The target is peptidoglycan-associated lipoprotein from Pseudomonadota.

Target sequence: MRRKLATTVVVASAMALAACQSKAPDTLPPQPAGSTPPPDSAGPIPGSQADFLAQMSGRQVIYFDTDRYNIDSADIAALQAQAQWMQQYPNKRATIEGHSDERGTRDYNLALGERRANAAKNYLVSLGVDASRLSTVSYGKERPEALGSDESAWSRNRRAVTITID

Starting binder sequence: DEPELSISDADFGSDEAREEMERKLESFLEEYPDDPDAEDREELRAFLERMFAEMREDPDVDEMTWVLTFSGGKTVRVTMRRQ

Predicted starting complex, target first:
């Protein structure tokens, strides 16, 4: 039975606001000669180690759990930032230093530091950094960042540090 | 000013590379007879053997550098590089 079928459908289209999204390439040209930089912006020279450190804001260091050398999710974010900087400056080279805390033998910790440095290097290579631009060095436990025989010192020492070469 | 020991262009699976490592260690020890001392010499040899084994076991590593600190605070930089 067909009865009572007159319904006017009002179609209201709600346009969702497009999420803003931009890729902002850094395109600063070389500065004209003879000009002084702004007085309050004596910032680091673009592409220098000082520039790298300033832009990384601590992300030049990645940290590891005891006896581990795997790359975790926090490390991925740091290494992505490092790789982006390295891609902006395609002629720059870097050394990745591997470190451990004080526990264990010197040779165990030298090997562990090497594995940490290589894990970071291999991840940067997977992000498109040419392997020839990256070197590793292991210090094992020989260069502590923090002194002390406790977790607060040990966690700061279990690290790999990226250092760009001027 | 840092003493260096370097093994370059090596096939780390070969007996020839091991023999070269041993010759370079002996040459290094003759050049630096006062440091490392006898105990540090045995430790340096153990480190070279460990480093050589790491190079053999990980074919994706083309170059490895370790910095070792011995008694008296002196450091030695060791580099091994694959062909």
């Amino acid at each position: 039975m067909r009865r009572k079928l007159a319904t006017t459908v009002v179609v209201a289209s709600a346009m969702a606001l497009a999420a803003c999204q931009s890729k902002a390439p850094d395109t600063l040209p070389p500065q004209p000669a003879g000009s002084t930089p702004p007085p309050d912006s004596a910032g680091p020279i673009p592409g220098s180690q000082a520039d790298f450190l300033a832009q990384m804001s601590g992300r030049q260091v990645i940290y590891f759990d005891t006896d581990r050398y795997n790359i975790d999710s926090a490390d991925i974010a740091a290494l992505q930032a490092q790789a982006q900087w390295m891609q902006q400056y395609p002629n720059k080279r870097a050394t990745i230093e591997g470190h451990s805390d004080e526990r264990g033998t010197r040779d165990y910790n030298l090997a562990l530091g090497e594995r940490r440095a290589n894990a970071a290097k291999n991840y940067l290579v997977s992000l498109g950094v040419d392997a020839s631009r990256l070197s590793t060095v292991s210090y094992g436990k020989e260069r502590p960042e923090a002194l002390g025989s406790d977790e607060s010192a040990w966690s700061r020492n279990r690290r790999a540090v990226t250092i760009t070469i001027d | 000013d840092e003493p260096e020991l370097s093994i370059s262009d090596a096939d780390f699976g070969s007996d020839e590379a091991r023999e070269e490592m041993e010759r370079k260690l002996e040459s290094f020890l003759e050049e630096y007879p006062d440091d490392p001392d006898a105990e540090d010499r045995e430790e340096l040899r153990a480190f070279l053997e460990r480093m050589f084994a790491e190079m053999r076991e990980d074919p994706d590593v083309d170059e490895m550098t370790w910095v070792l600190t011995f008694s008296g605070g002196k450091t030695v930089r060791v580099t091994m590089r694959r062909q």

Nothing here was measured: all structures and effects on binding are computed predictions.

## Trial 1: L68Y

Q: If L68Y goes into the binder, is the complex more or less stable?

A: Much less stable, by prediction. L68, on the binder's second strand, rests against the target's L110. With tyrosine there, no reliable bound arrangement emerges, perhaps because the larger, more polar ring fits poorly. The starting design remains the parent, the design on which new mutations are made.

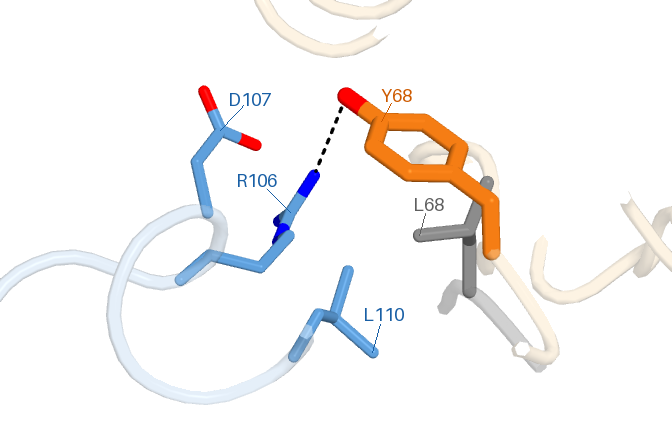
L68Y beside target R106, D107 and L110, with the old side chain gray, the new one orange and target residues blue. Only one of the repeated predictions is pictured each time, with dashes for its possible hydrogen bonds; the text follows the consensus of the predictions, so the two can differ.

## Trial 2: E54D/W66R

Q: E54D/W66R impairs recognition of the target. True?

A: True, predicted recognition suffers badly. In the parent, E54 on helix 2 forms a salt bridge with target R115, while W66 on strand 2 lies against target L110, A111, E114 and S138. The variant has no convincing placement. Trading a broad ring for a flexible, charged chain is a plausible cause, though this trial cannot separate the mutations.

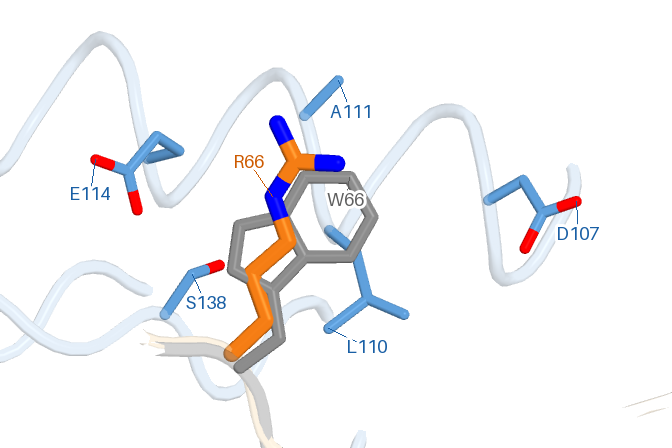
W66R among target L110, A111, E114 and S138.

## Trial 3: D9A

Q: What would you expect D9A to do to binding strength, if anything?

A: Probably strengthen it, and by a large predicted margin. Position 9, on the binder's first strand, makes no lasting target contact as either aspartate or alanine. The mutation removes a negative charge, but the contacts do not explain the gain. The D9A variant becomes the parent.

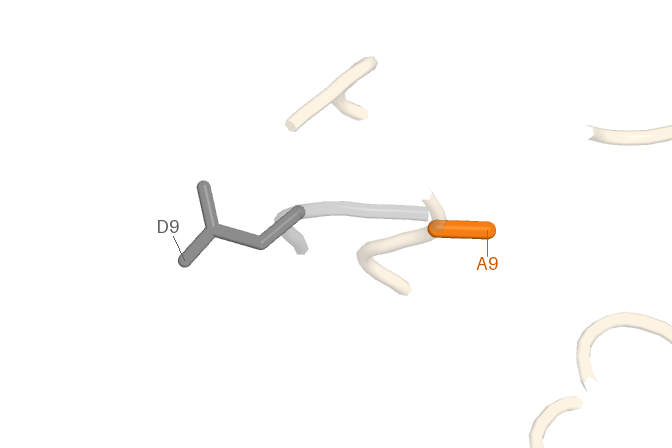
D9A, with the old binder laid onto the new pose and no target residue near enough to draw.

## Trial 4: T75I

Q: What's the verdict on T75I?

A: Unfavourable, with far weaker predicted binding. T75, on the binder's third strand, only grazes target R143. Isoleucine replaces its hydroxyl with hydrocarbon bulk, and the binder can no longer be placed with confidence. So faint a contact hardly accounts for so large a loss.

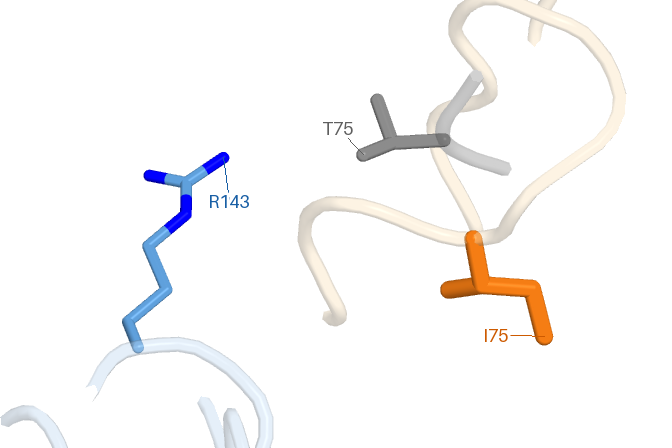
T75I near target R143, with the variant laid onto the parent's pose.

## Trial 5: E2R/R77K

Q: So if I introduce E2R/R77K, does binding go down?

A: Yes, modelled binding drops sharply. Binder position 2, in a loop, has no stable target contact before or after. R77 on strand 3 brushes target V137 and Y139, which lysine does not consistently do. The binder also shifts, and its T69 loses a backbone hydrogen bond to target E142. That movement may underlie the loss, but either mutation could cause it.

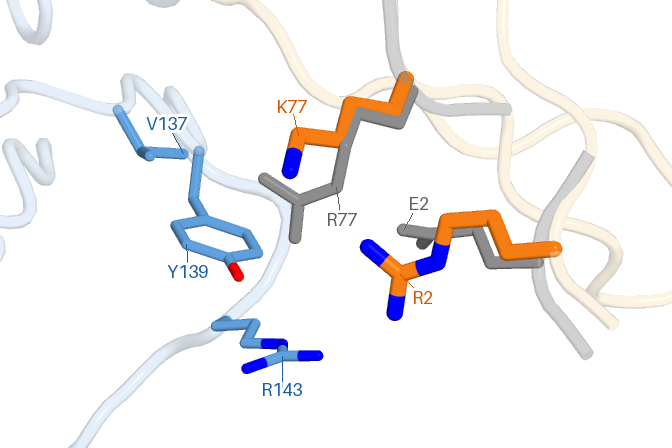
R77K and E2R, shown with target V137, Y139 and R143.

## Trial 6: W66Y

Q: Is W66Y favourable or unfavourable for binding?

A: Strongly unfavourable in the prediction. In this parent, W66 covers L110 and A111 on the target's helix and S138 on its strand. Tyrosine leaves the binding mode unresolved. Because it is aromatic too, this lone mutation suggests that the site needs the size and shape of tryptophan's double ring.

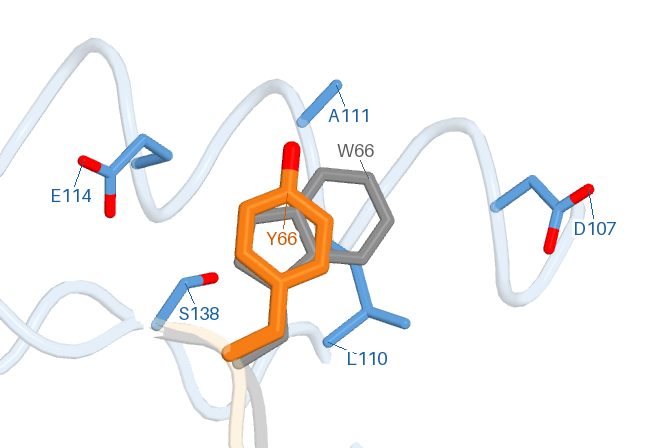
W66Y facing target L110, A111, E114 and S138.

## Trial 7: F47K/M64Y

Q: With F47K/M64Y in the binder, is the complex more or less stable?

A: It is computed to be far less stable. The parent's F47, on helix 2, sits against target R106, D107 and L110, and its M64, on strand 2, meets target E114. No dependable complex emerges for the variant. Lysine's charge may sit poorly beside the target leucine, although the bulky tyrosine could also contribute.

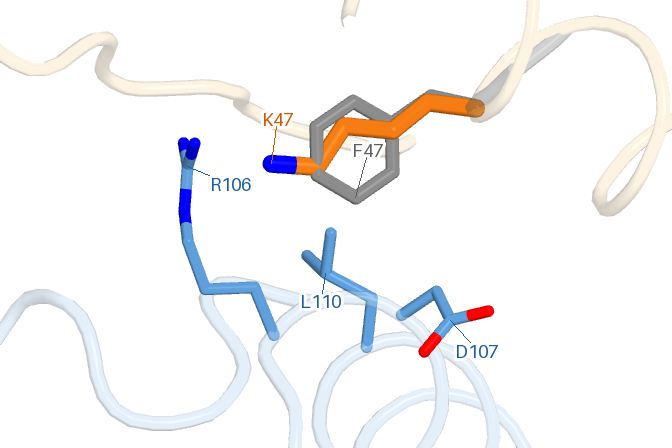
F47K near target R106, D107 and L110, overlaid on the parent's pose.

## Trial 8: E54F/W66F

Q: E54F/W66F would impair recognition. Is that true?

A: True, a severe impairment is predicted. Binder E54 touches target A111 and pairs with the charge of target R115, a pairing that phenylalanine cannot make. W66F shrinks the ring that spans target L110, A111 and S138. The variant finds no clear position on the target, and either change could be responsible.

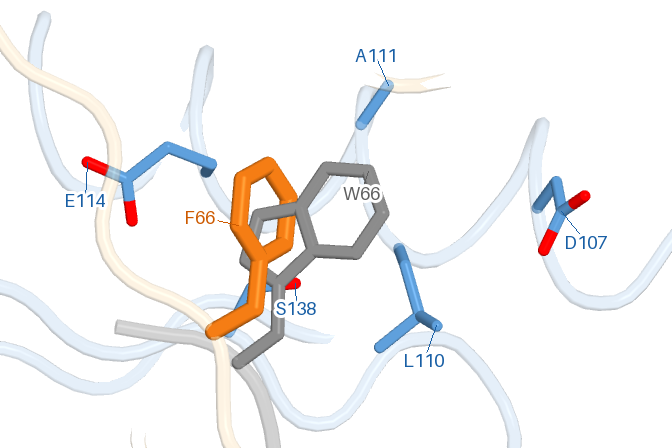
W66F beside target L110, A111, E114 and S138.

## Trial 9: W66T/F70D

Q: What effect, if any, should W66T/F70D have on binding strength?

A: It is expected to weaken it greatly. Threonine is probably too small to replace binder W66 across target L110, A111 and S138. F70, also on strand 2, has no persistent target contact, so aspartate there might instead disturb the binder's own fold. The bound arrangement is too uncertain to say more.

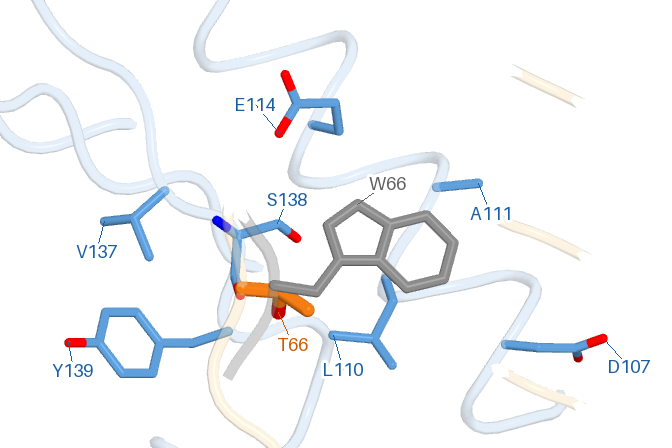
W66T overlaid on the parent's pose, near target L110, A111, E114 and S138.

## Trial 10: E43L/R50P

Q: And the verdict on E43L/R50P?

A: Unfavourable, with much weaker modelled binding. Helix 2 of the parent makes salt bridges from E43 to target R106 and from R50 to target D107. The mutations remove both binder charges, and no trustworthy placement remains. Proline also tends to break helices, so the damage may extend beyond the charge pairs.

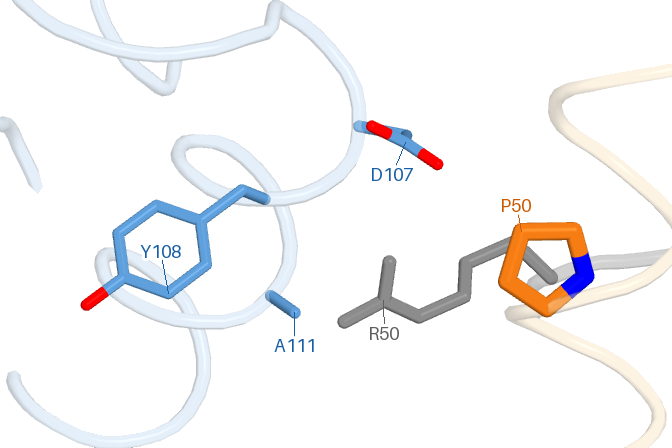
R50P by target D107, Y108 and A111, overlaid on the parent's pose.

## Trial 11: F47Q/W66F

Q: If I introduce F47Q/W66F, does binding go down?

A: Yes, predicted binding falls steeply. The parent's F47 and W66 both press on target L110, one from the helix and one from the strand. Glutamine makes the first polar and phenylalanine makes the second smaller, leaving no well-defined complex. Poorer hydrophobic cover of that leucine is one possible reason.

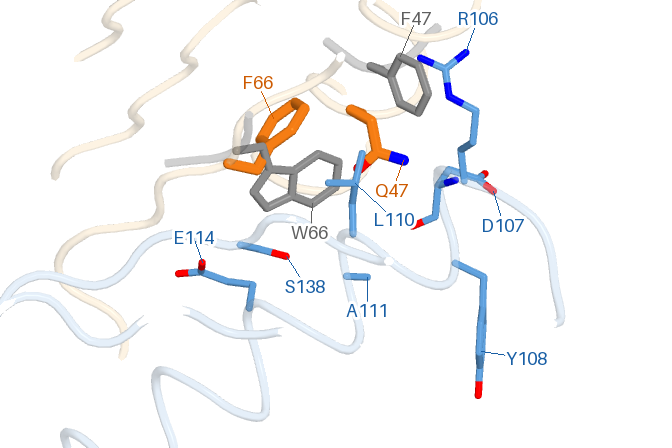
W66F and F47Q around target R106, D107, L110, A111 and S138.

## Trial 12: F47V/E54D

Q: Does F47V/E54D count as favourable or unfavourable for binding?

A: Favourable, with a large predicted gain. On the binder's helix 2, valine keeps contact with target D107 and L110 but gives up R106, and the shorter D54 retains the salt bridge to target R115 while losing contact with A111.

Neighbours adjust as well. Binder R50 now reaches target A111, and binder W66 meets target E114. Binder E43 rests against target R106 without its salt bridge, and binder L68 draws back from target L110. Two smaller side chains of similar chemistry may let the helix settle better, though neither can be credited alone. Both join D9A in the new parent.

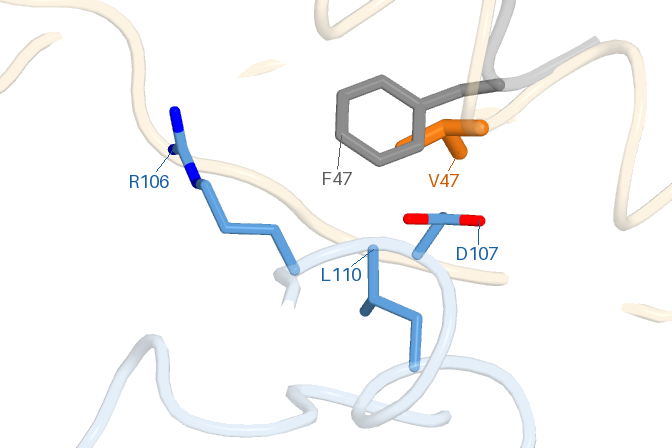
F47V next to target R106, D107 and L110.

## Trial 13: W66F/L68Y

Q: If the binder takes W66F/L68Y, is the complex more or less stable?

A: Far less stable, as modelled. Binder F66 still touches target L110, A111 and E114, but lacks tryptophan's contact with S138 and hydrogen bond to E114. Binder Y68 leans on target R106 and hydrogen-bonds to it, and binder E43 regains its salt bridge there. These additions apparently cannot offset the losses, which include the backbone hydrogen bond from binder T69 to target E142.

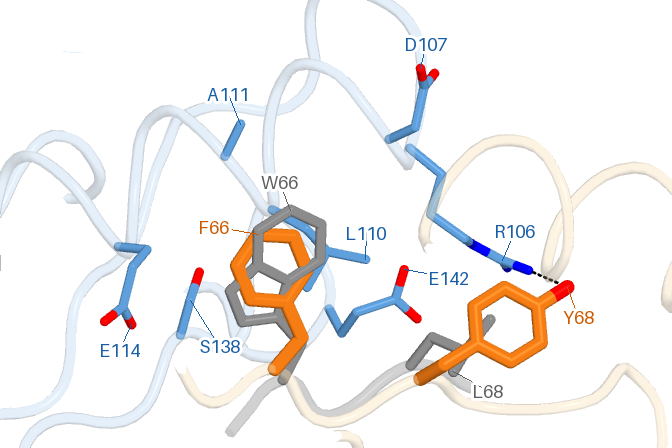
W66F and L68Y with target R106, L110, E114, S138 and E142.

## Trial 14: R50V/M64N

Q: R50V/M64N harms recognition of the target. True?

A: True, computed recognition is much poorer. The parent's R50 lies along target D107, Y108 and A111 and forms a salt bridge with D107. Valine has neither that reach nor that charge, while asparagine shortens the binder side chain that meets target E114. With no credible bound structure, the share of each is unclear.

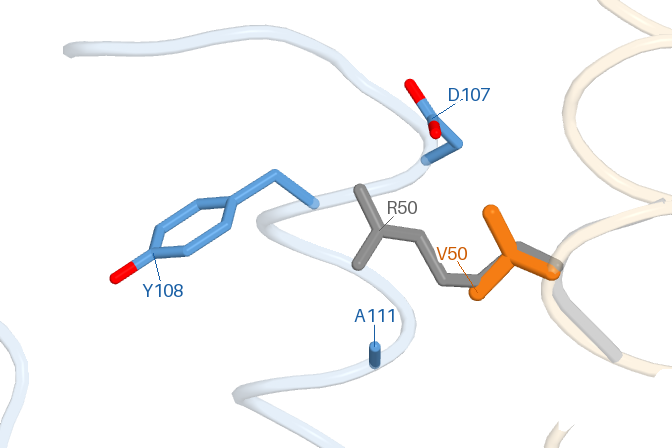
R50V overlaid on the parent's pose, beside target D107, Y108 and A111.

## Trial 15: D60G/M64K

Q: What do you expect D60G/M64K to do to binding strength?

A: Probably nothing; the prediction is about level with the parent. Binder position 60, in a loop, holds no regular target contact either way. K64 keeps methionine's contact with target E114 and adds a salt bridge. The cost of stripping water from the charges may cancel that benefit, or glycine's flexibility may offset it. Neither mutation is carried forward.

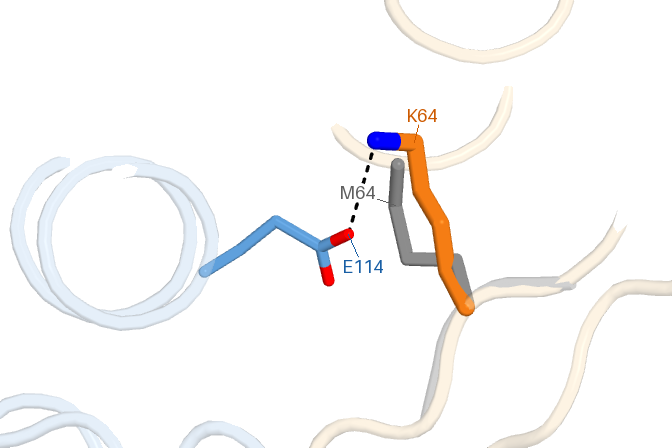
M64K beside target E114, with the old binder laid onto the new pose.

## Trial 16: V67S/T69H

Q: What's the verdict on V67S/T69H?

A: Unfavourable: expected binding is far weaker. On the parent's strand 2, V67 pairs backbone to backbone with target S138 and touches Y139. T69 makes backbone hydrogen bonds to target R106 and E142, plus a further hydrogen bond to E142. The variant cannot be positioned reliably. Valine and threonine both favour strand geometry, so replacing them may loosen this pairing.

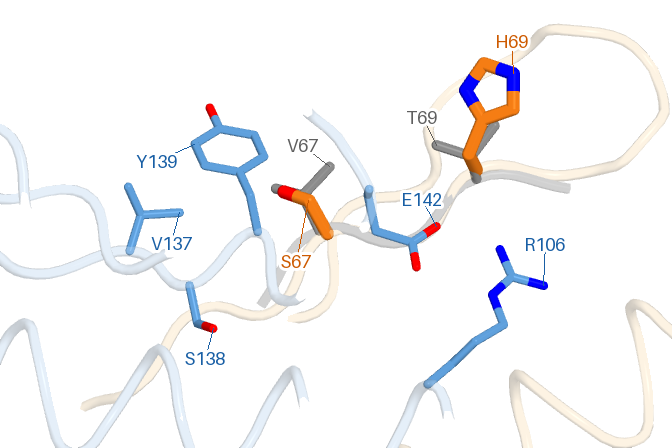
V67S and T69H overlaid on the parent's pose, near target R106, S138, Y139 and E142.

## Trial 17: W66R

Q: So if I introduce W66R alone, does binding go down?

A: Yes, it is predicted to drop a long way. Binder R66 still contacts target L110 and A111, but loses S138 and E114, including the hydrogen bond. Binder V47 also parts from target D107. No salt bridge forms with target E114 despite the opposite charges, which suggests that shape matters more than charge at this position.

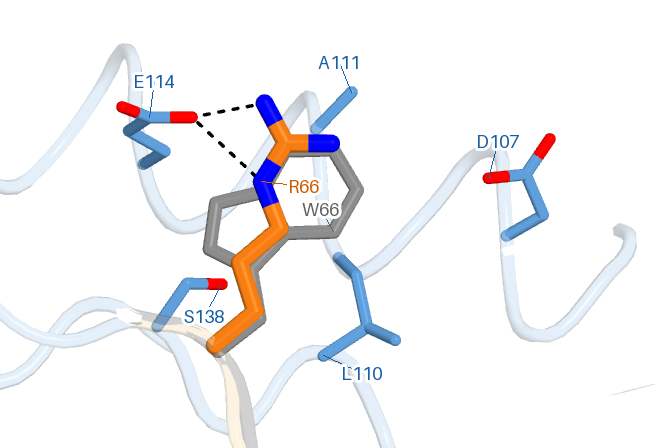
W66R with target D107, L110, A111, E114 and S138.

## What this target wants

The best design of the series carries D9A/F47V/E54D and is predicted to bind far better than the start.

Final binder sequence: DEPELSISAADFGSDEAREEMERKLESFLEEYPDDPDAEDREELRAVLERMFADMREDPDVDEMTWVLTFSGGKTVRVTMRRQ

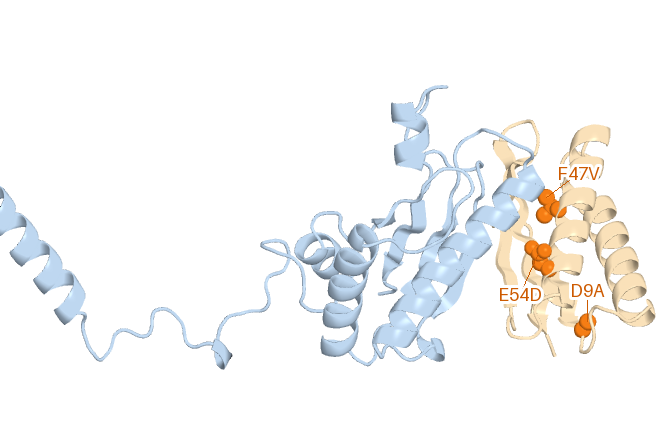
The whole final complex, with the target pale blue, the binder pale orange and side chains that differ from the start as orange spheres.

The predictions favour a binder that pairs a strand with the target's strand and lays a helix against the target's helix. On the binder's strand, T65 and V67 hydrogen-bond to the backbone of target S138 and touch V137 and Y139 respectively, while T69 bonds to target R106 and E142. Branched, strand-forming side chains appear to suit these places. Tryptophan at binder position 66 is the clearest preference: it spans the target's helix and strand, and every variant replacing it fares far worse, including tyrosine and arginine tried alone.

On the binder's helix, the predictions favour a hydrophobic residue at 47 against target L110, a long positive side chain at 50 for target D107, and an acid at 54 for target R115. The compact V47 and D54 do best, as a pair. Binder position 64 appears to accept methionine or lysine against target E114, and alanine is preferred to aspartate at 9 for reasons the contacts do not show.

The predictions argue against tyrosine at binder position 68 and isoleucine at 75. Less certainly, since the evidence comes from paired mutations, they also disfavour polar residues at 47 and proline or valine at 50. An added salt bridge or hydrogen bond does not by itself promise better predicted binding.